Scientist: The target is UDP-N-acetylmuramate--L-alanine ligase from Bacteroidota: MDVNTLKSVYFIGAGGIGMSALVRYFLSKGKKVGGYDRTPSELTEKLIEEGAAIHYEESTELITDAFRDPATTLVVYTPAVPDTHKEFTYFRENGFEIHKRSQVLGMLTHAGKGLCVAGTHGKTTTSP

The starting design is a 63-residue minibinder: DFSHLSRAQFREAIRRLRRYLRRNGLDDVKIIIAYAFALQGRQYVVFAILRGNEVIDQLEVRL

The predicted pose of the binder on its target:
């Protein structure tokens, strides 16, 4: 899926470490961003303040119309969420493109020009 | 696209990356900037941390 043609991105586990970066990224690109997290947190409240539509109840009725078109909606999930999660099951059964955080990271890296920086392996301050 | 970063912001992002790698015992890794963006006047850089060709971790830096 091409990130430039998306209208909406939906996060199952929106407050997880590494997920917030993607939430903010898609907000910065003008996409509709929503999601679910099990537990309210300072992080998820900040994401809501920044424009994300995050809710804390596991209910497919809370998925708004902005996220119901599989042609324009990307779903991102954390592996910590079980396969039996009602929202995950809804999206899977209705033909949405669903990816883990790591898969979306890979998509963005290929779509953007990655800049290689020095690694820490073998790096020293010694001079010849 | 990371053309929005100042040199000072880039150096700060690298400092935080190096601290993170040290704290987590991540040696023998390759680092790339996976993506960068601005939201509400704040700059963000996301590093991908690789071992071989596999992404094993990532780090979001809010500048």
């Amino acid at each position: 899926m091409d990130v430039n043609t998306l209208k909406s991105v939906y996060f199952i586990g929106a407050g997880g470490i590494g997920m917030s970066a993607l939430v903010r990224y898609f907000l910065s690109k003008g996409k509709k961003v929503g999601g679910y997290d099990r537990t309210p947190s300072e992080l998820t409240e900040k994401l809501i303040e920044e424009g994300a539509a995050i809710h804390y109840e596991e209910s497919t009725e809370l998925i708004t119309d902005a996220f119901r078109d599989p042609a324009t909606t990307l779903v991102v999930y954390t592996p910590a969420v079980p396969d039996t999660h009602k929202e995950f099951t809804y999206f899977r059964e209705n033909g949405f493109e669903i990816h883990k955080r790591s898969q979306v990271l890979g998509m963005l890296t290929h779509a953007g020009k990655g800049l290689c920086v020095a690694g820490t392996h073998g790096k020293t301050t010694t001079s010849p | 696209d990371f053309s929005h970063l100042s040199r000072a912001q880039f150096r700060e992002a690298i400092r935080r990356l190096r601290r993170y790698l040290r704290r987590n015992g991540l040696d023998d890794v390759k680092i790339i900037i996976a993506y960068a963006f601005a939201l509400q006047g704040r700059q963000y850089v996301v590093f991908a941390i690789l071992r071989g060709n596999e992404v094993i971790d990532q780090l979001e830096v809010r500048l």

How does it sit?

Colleague: Its first strand pairs with the target's backbone, binder Ile31 with Val117 and binder Ile33 with Leu115. Further along, binder Tyr35, Phe37 and Leu39 cover a helical target surface around Arg24 and Tyr25. All structures, gains, losses and ties here are computed estimates, not measurements.

Scientist: Binder Asp28 grazes target Thr120 and His121, while binder Phe37 rests on target Arg24, Tyr25 and Ser28. Say whether Asp28 to Ser with Phe37 to Trp raises binding.

Colleague: It doesn't; predicted binding falls sharply, and no reliable pose emerges. Tryptophan may be too bulky there, though either mutation could be responsible.

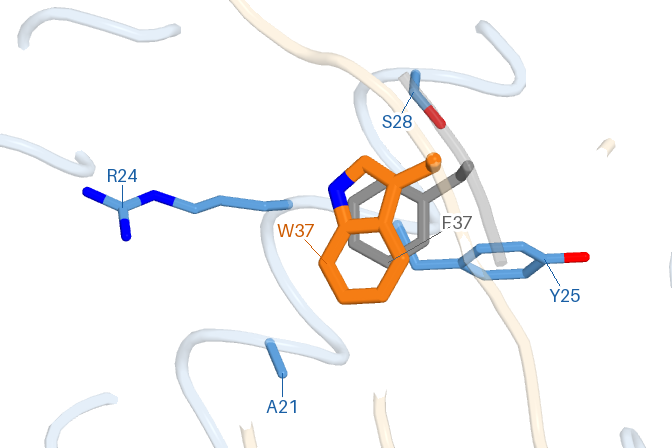
Binder Phe37 to Trp, old side chain gray and new orange, with target Arg24, Tyr25 and Ser28 in blue. The close-ups each come from a single predicted structure, whose polar contacts are dashed; the discussion ignores those that don't recur across predictions.

Scientist: Binder Arg18 brushes target Lys123, and binder Ala48 has no lasting contact. Is Arg18 to Ala with Ala48 to Val a gain in affinity?

Colleague: No, it reduces predicted affinity. Val48 reaches target Leu105, but binder Ile31 loses its packing against target Val117, perhaps a poor trade.

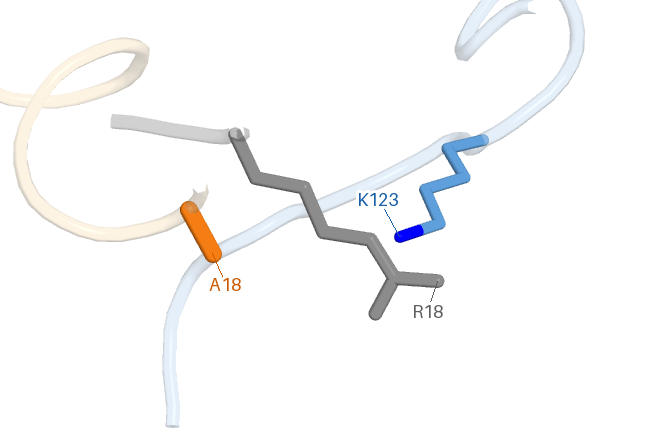
Binder Arg18 to Ala, with target Lys123.

Scientist: Binder Ile31 pairs with target Val117, and binder Leu39 touches target Arg24, Leu27, Ser28 and Glu50. Do Ile31 to Val and Leu39 to Glu make a better or worse binder?

Colleague: A much worse one in the predictions, with no convincing placement. Glutamate would put a negative charge near target Glu50, a plausible cause.

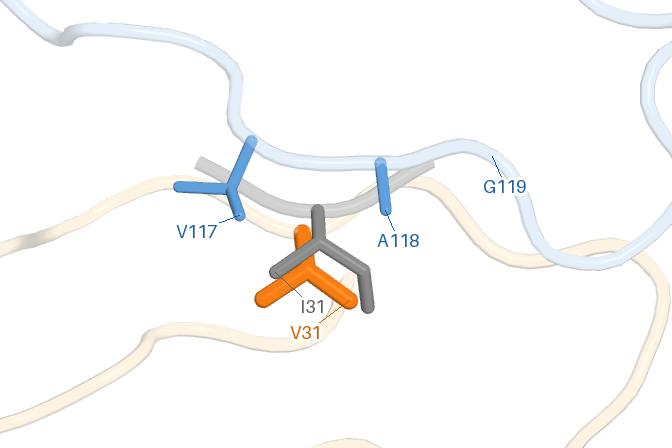
Binder Ile31 to Val, with target Val117, Ala118 and Gly119.

Scientist: Binder Ala34 skims target Leu105, Leu108 and Thr109. Would Ala34 to Asn, with that same Leu39 to Tyr, tighten or loosen the grip?

Colleague: Loosen it greatly, as modelled, leaving the pose uncertain. Polar asparagine may suit those leucines poorly, or tyrosine may crowd the helix.

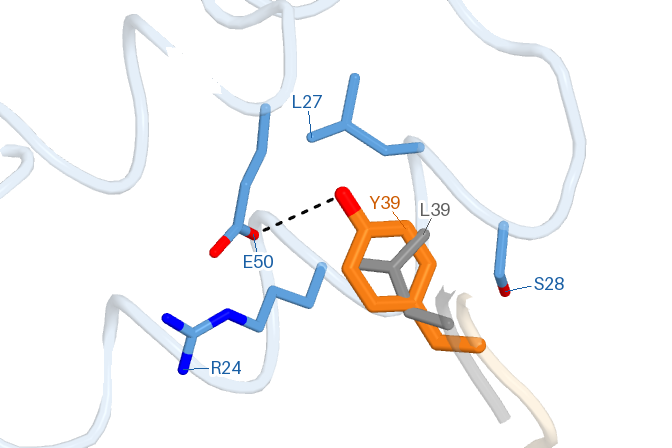
Binder Leu39 to Tyr, with target Arg24, Leu27, Ser28 and Glu50.

Scientist: Binder Tyr35 lies against target Leu22, Tyr25, Leu105 and Leu108. Does Tyr35 to Glu, with Ile31 to Leu at the strand pairing, raise binding?

Colleague: It doesn't; it lowers predicted binding. Leu31 preserves the contacts with target Val117, but Glu35 keeps only target Tyr25 and Leu108. A charge probably sits badly in this hydrophobic patch.

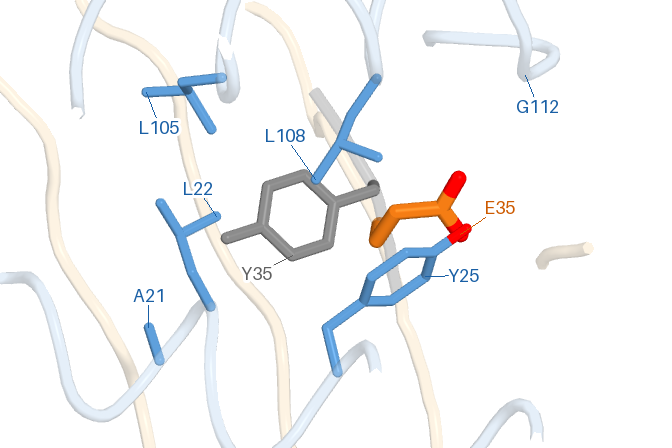
Binder Tyr35 to Glu, with target Leu22, Tyr25, Leu105 and Leu108.

Scientist: Binder Asp27 has no stable contact. Does Asp27 to Glu, with Tyr35 to Ile in that patch, gain affinity?

Colleague: Yes, predicted affinity improves, and this variant replaces the start as the reference. Glu27 still has no steady partner. Ile35 touches target Tyr25 and Leu108, as glutamate does, but is nonpolar, which may explain the difference. Binder Ala34 also gains target Leu105, and binder Gln58 hydrogen-bonds to target Gly18's backbone. Neither mutation is tested alone.

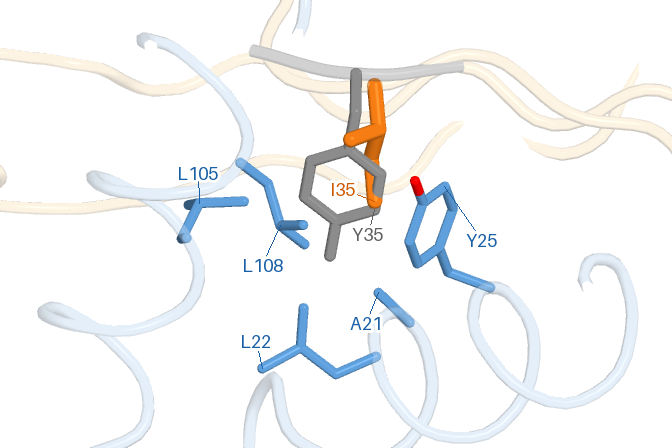
Binder Tyr35 to Ile, with target Tyr25, Leu105 and Leu108.

Scientist: Binder Ile32 now touches target Thr109 and Gly114, and binder Gln40 touches target Glu50. Do Ile32 to His and Gln40 to Asn make the binder better or worse?

Colleague: Neither; it is predicted to stay comparable, so the reference stands. His32 meets target Thr109 and Cys116, while Asn40 hardly reaches target Glu50. Small gains and losses may cancel.

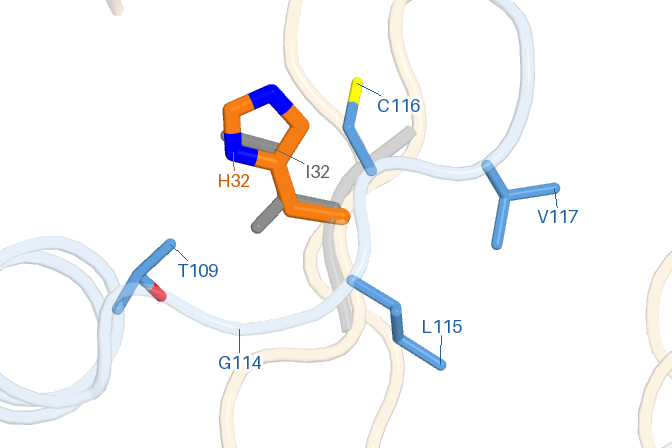
Binder Ile32 to His, with target Thr109, Gly114 and Cys116.

Scientist: Binder Gln58 hydrogen-bonds to target Gly18 and Arg101 and leans on target Leu105. Would Gln58 to Tyr, with Phe37 to Trp over the helix, tighten or loosen the grip?

Colleague: The predicted grip is far looser, with no dependable pose. Tyrosine probably cannot reproduce those bonds, but Trp37 also appears in an earlier large loss.

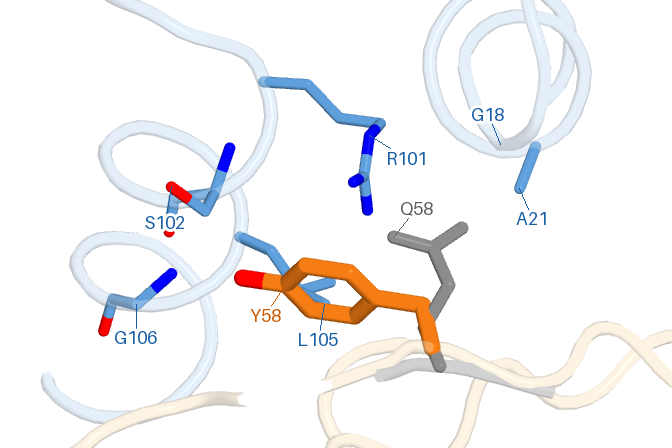
Binder Gln58 to Tyr, overlaid on the reference pose, with target Gly18, Arg101 and Leu105.

Scientist: Binder Leu39 and Tyr44 both press against target Arg24. Say whether Leu39 to Val with Tyr44 to Glu raises binding.

Colleague: It doesn't; computed binding drops steeply, and the placement is unresolved. Both replacements are smaller, so lost packing may outweigh any attraction between glutamate and arginine.

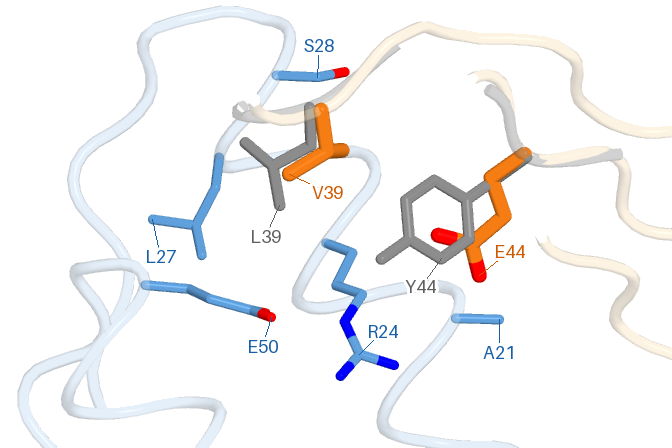
Binder Leu39 to Val and Tyr44 to Glu, overlaid on the reference pose, with target Arg24, Leu27 and Glu50.

Scientist: Binder Ile33 contacts target Leu115 and Val117, and binder Ile35 contacts target Tyr25 and Leu108. Is Ile33 to Leu with Ile35 to Arg a gain in affinity?

Colleague: No, expected affinity is greatly reduced, without a trustworthy pose. That fits position 35 disliking charge, although Leu33 may contribute.

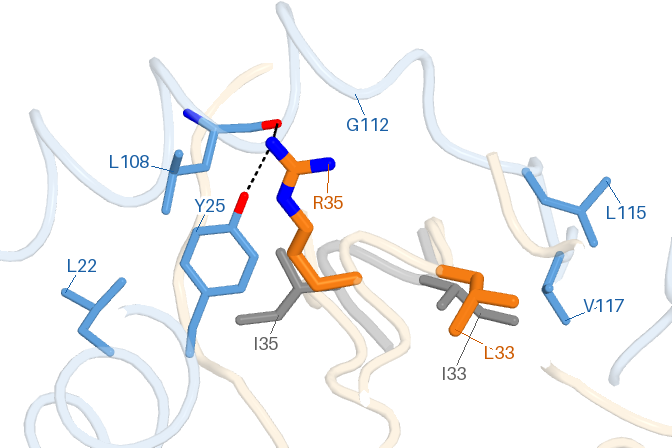
Binder Ile35 to Arg and Ile33 to Leu, with target Tyr25, Leu108, Leu115 and Val117.

Scientist: Binder Glu60 forms a salt bridge with target Arg24, hydrogen-bonds to target Ser20 and touches target Ala21. Is the binder better or worse with Glu60 to Trp and, over the helix, Leu39 to Pro?

Colleague: Far worse by prediction, with no settled pose. Tryptophan cannot form the salt bridge, and proline may distort the strand.

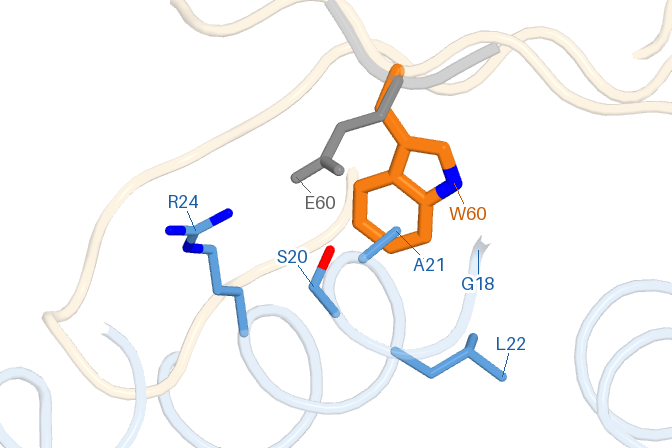
Binder Glu60 to Trp, overlaid on the reference pose, with target Ser20, Ala21 and Arg24.

Scientist: Binder Phe2 rests on target Leu115. Would Phe2 to Leu, with Leu39 to Glu beside target Glu50, tighten or loosen the grip?

Colleague: Loosen it severely, the predictions say, and no clear placement emerges. Every Leu39 replacement so far accompanies a large loss, suggesting leucine fits well, though each comes with another mutation.

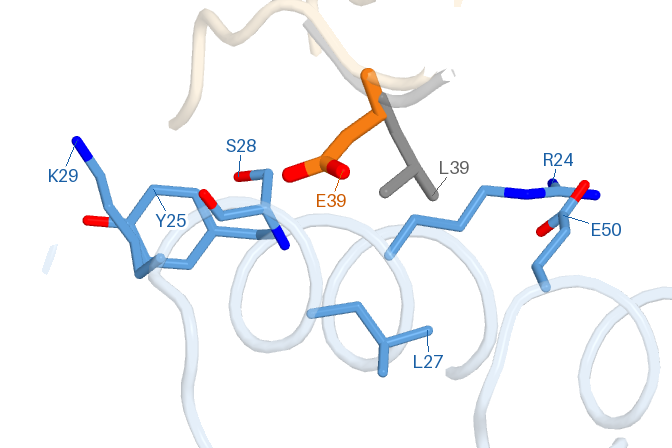
Binder Leu39 to Glu, overlaid on the reference pose, with target Arg24, Leu27, Ser28 and Glu50.

Scientist: Binder Lys30 touches target Cys116, and binder Phe37 still covers target Arg24, Tyr25 and Ser28. Does Lys30 to Tyr with Phe37 to Gln raise binding?

Colleague: It doesn't; modelled binding is much lower, and the pose is in doubt. Together with the tryptophan variants, this suggests position 37 needs phenylalanine's size as well as its hydrophobicity.

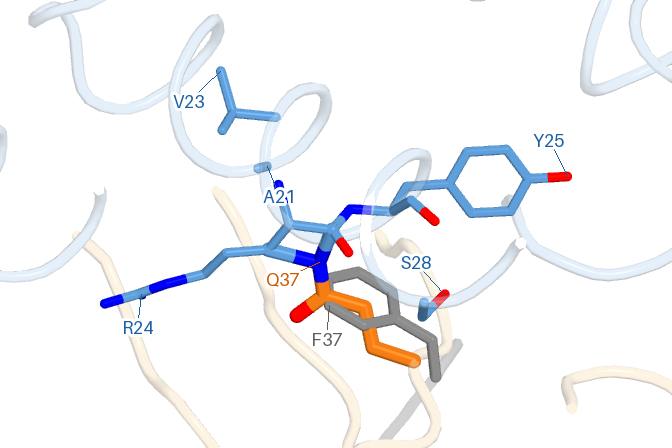
Binder Phe37 to Gln, with target Arg24, Tyr25 and Ser28.

Scientist: Binder Asp1 has no regular partner, while binder Gln58 bonds to target Gly18 and Arg101. Do Asp1 to Arg and Gln58 to Lys gain affinity?

Colleague: No, they reduce computed affinity. The pose shifts, and Lys58 keeps target Leu105 but loses the hydrogen bonds. Its positive charge lies near target Arg101, probably repelling it.

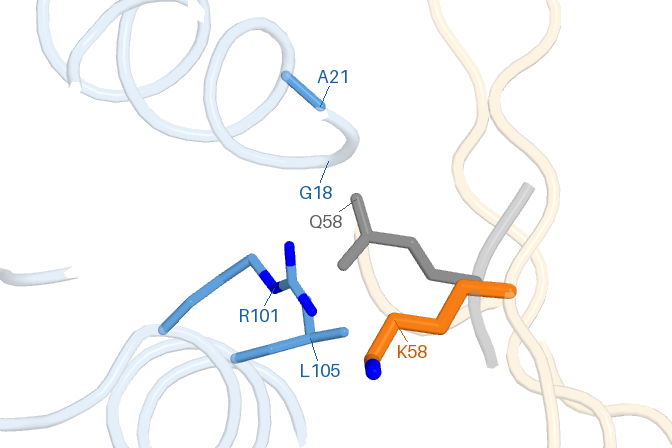
Binder Gln58 to Lys, with target Gly18, Arg101 and Leu105.

Scientist: Binder Phe2 and Ile33 both touch target Leu115; Ile33 also bonds to its backbone and touches target Val117. Do Phe2 to His and Ile33 to Arg make a better or worse binder?

Colleague: A far better binder, as predicted, and the new reference. The pose shifts: His2 has no steady contact, and Arg33 lies against target Thr109. Binder Ile35 gains Thr109 too, and binder Val46 and Ala48 reach target Leu105. Binder Ile31 and Ala34 stop packing against target Val117 and Leu105, respectively. The benefit probably comes from this reseating, with neither mutation isolated.

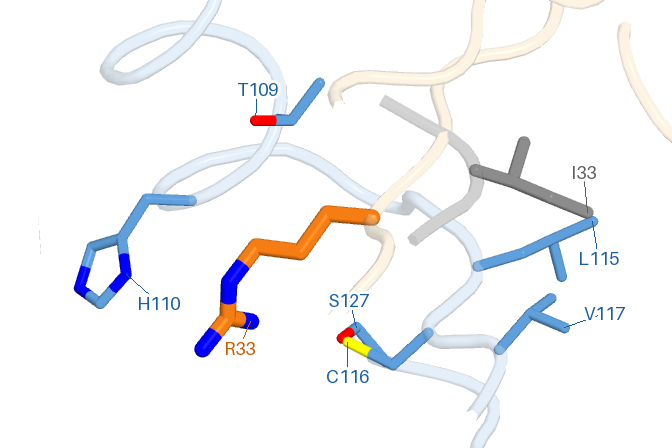
Binder Ile33 to Arg, with target Thr109, Leu115 and Val117.

Scientist: Binder Glu27 now touches target Thr120 and makes a backbone hydrogen bond there, while binder Arg33 meets target Thr109. Would Glu27 to Tyr with Arg33 to Leu tighten or loosen the grip?

Colleague: It is expected to loosen greatly. Tyr27 only grazes target Thr120, Leu33 resumes the backbone bond with target Leu115, and binder Ile35 loses target Thr109. Binder Ile31 and Ala34 regain their earlier packing, so a hydrophobic residue at 33 may favor the old seating.

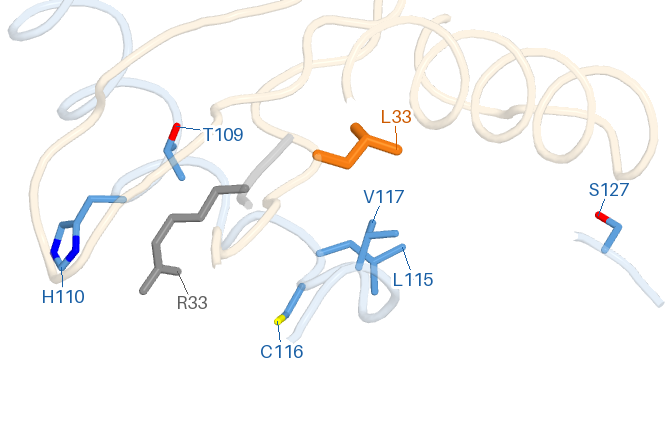
Binder Arg33 to Leu, with target Thr109, Leu115 and Val117.

Scientist: Which variant ranks highest overall?

Colleague: The one carrying Phe2 to His, Asp27 to Glu, Ile33 to Arg and Tyr35 to Ile. It is predicted to be far better than the start, with a confidently modelled interface: DHSHLSRAQFREAIRRLRRYLRRNGLEDVKIIRAIAFALQGRQYVVFAILRGNEVIDQLEVRL

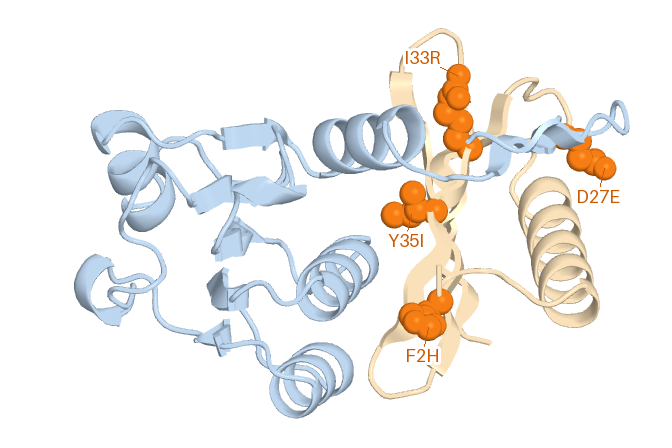
The whole final complex, target pale blue and binder pale orange, with side chains that differ from the start as orange spheres.

Scientist: What does this target want from a binder?

Colleague: The predictions favor a strand paired with target Val117 and Leu115 through binder Ile32 and Ala34, one residue along from the starting arrangement. Arginine at binder position 33 appears to support that seating, with binder Glu27 against target Thr120.

Over the target's helices, they favor fitted hydrophobic side chains: binder Ile35, Phe37 and Leu39, with Val46 and Ala48 against target Leu105. Polar partners complete the interface, binder Gln58 for target Gly18 and Arg101, and binder Glu60 and Tyr44 for target Arg24.

They argue against charge at binder position 35, replacing Phe37 or Leu39, a positive charge at 58, and isoleucine or leucine at 33. Because the mutations come in pairs, each preference remains an inference.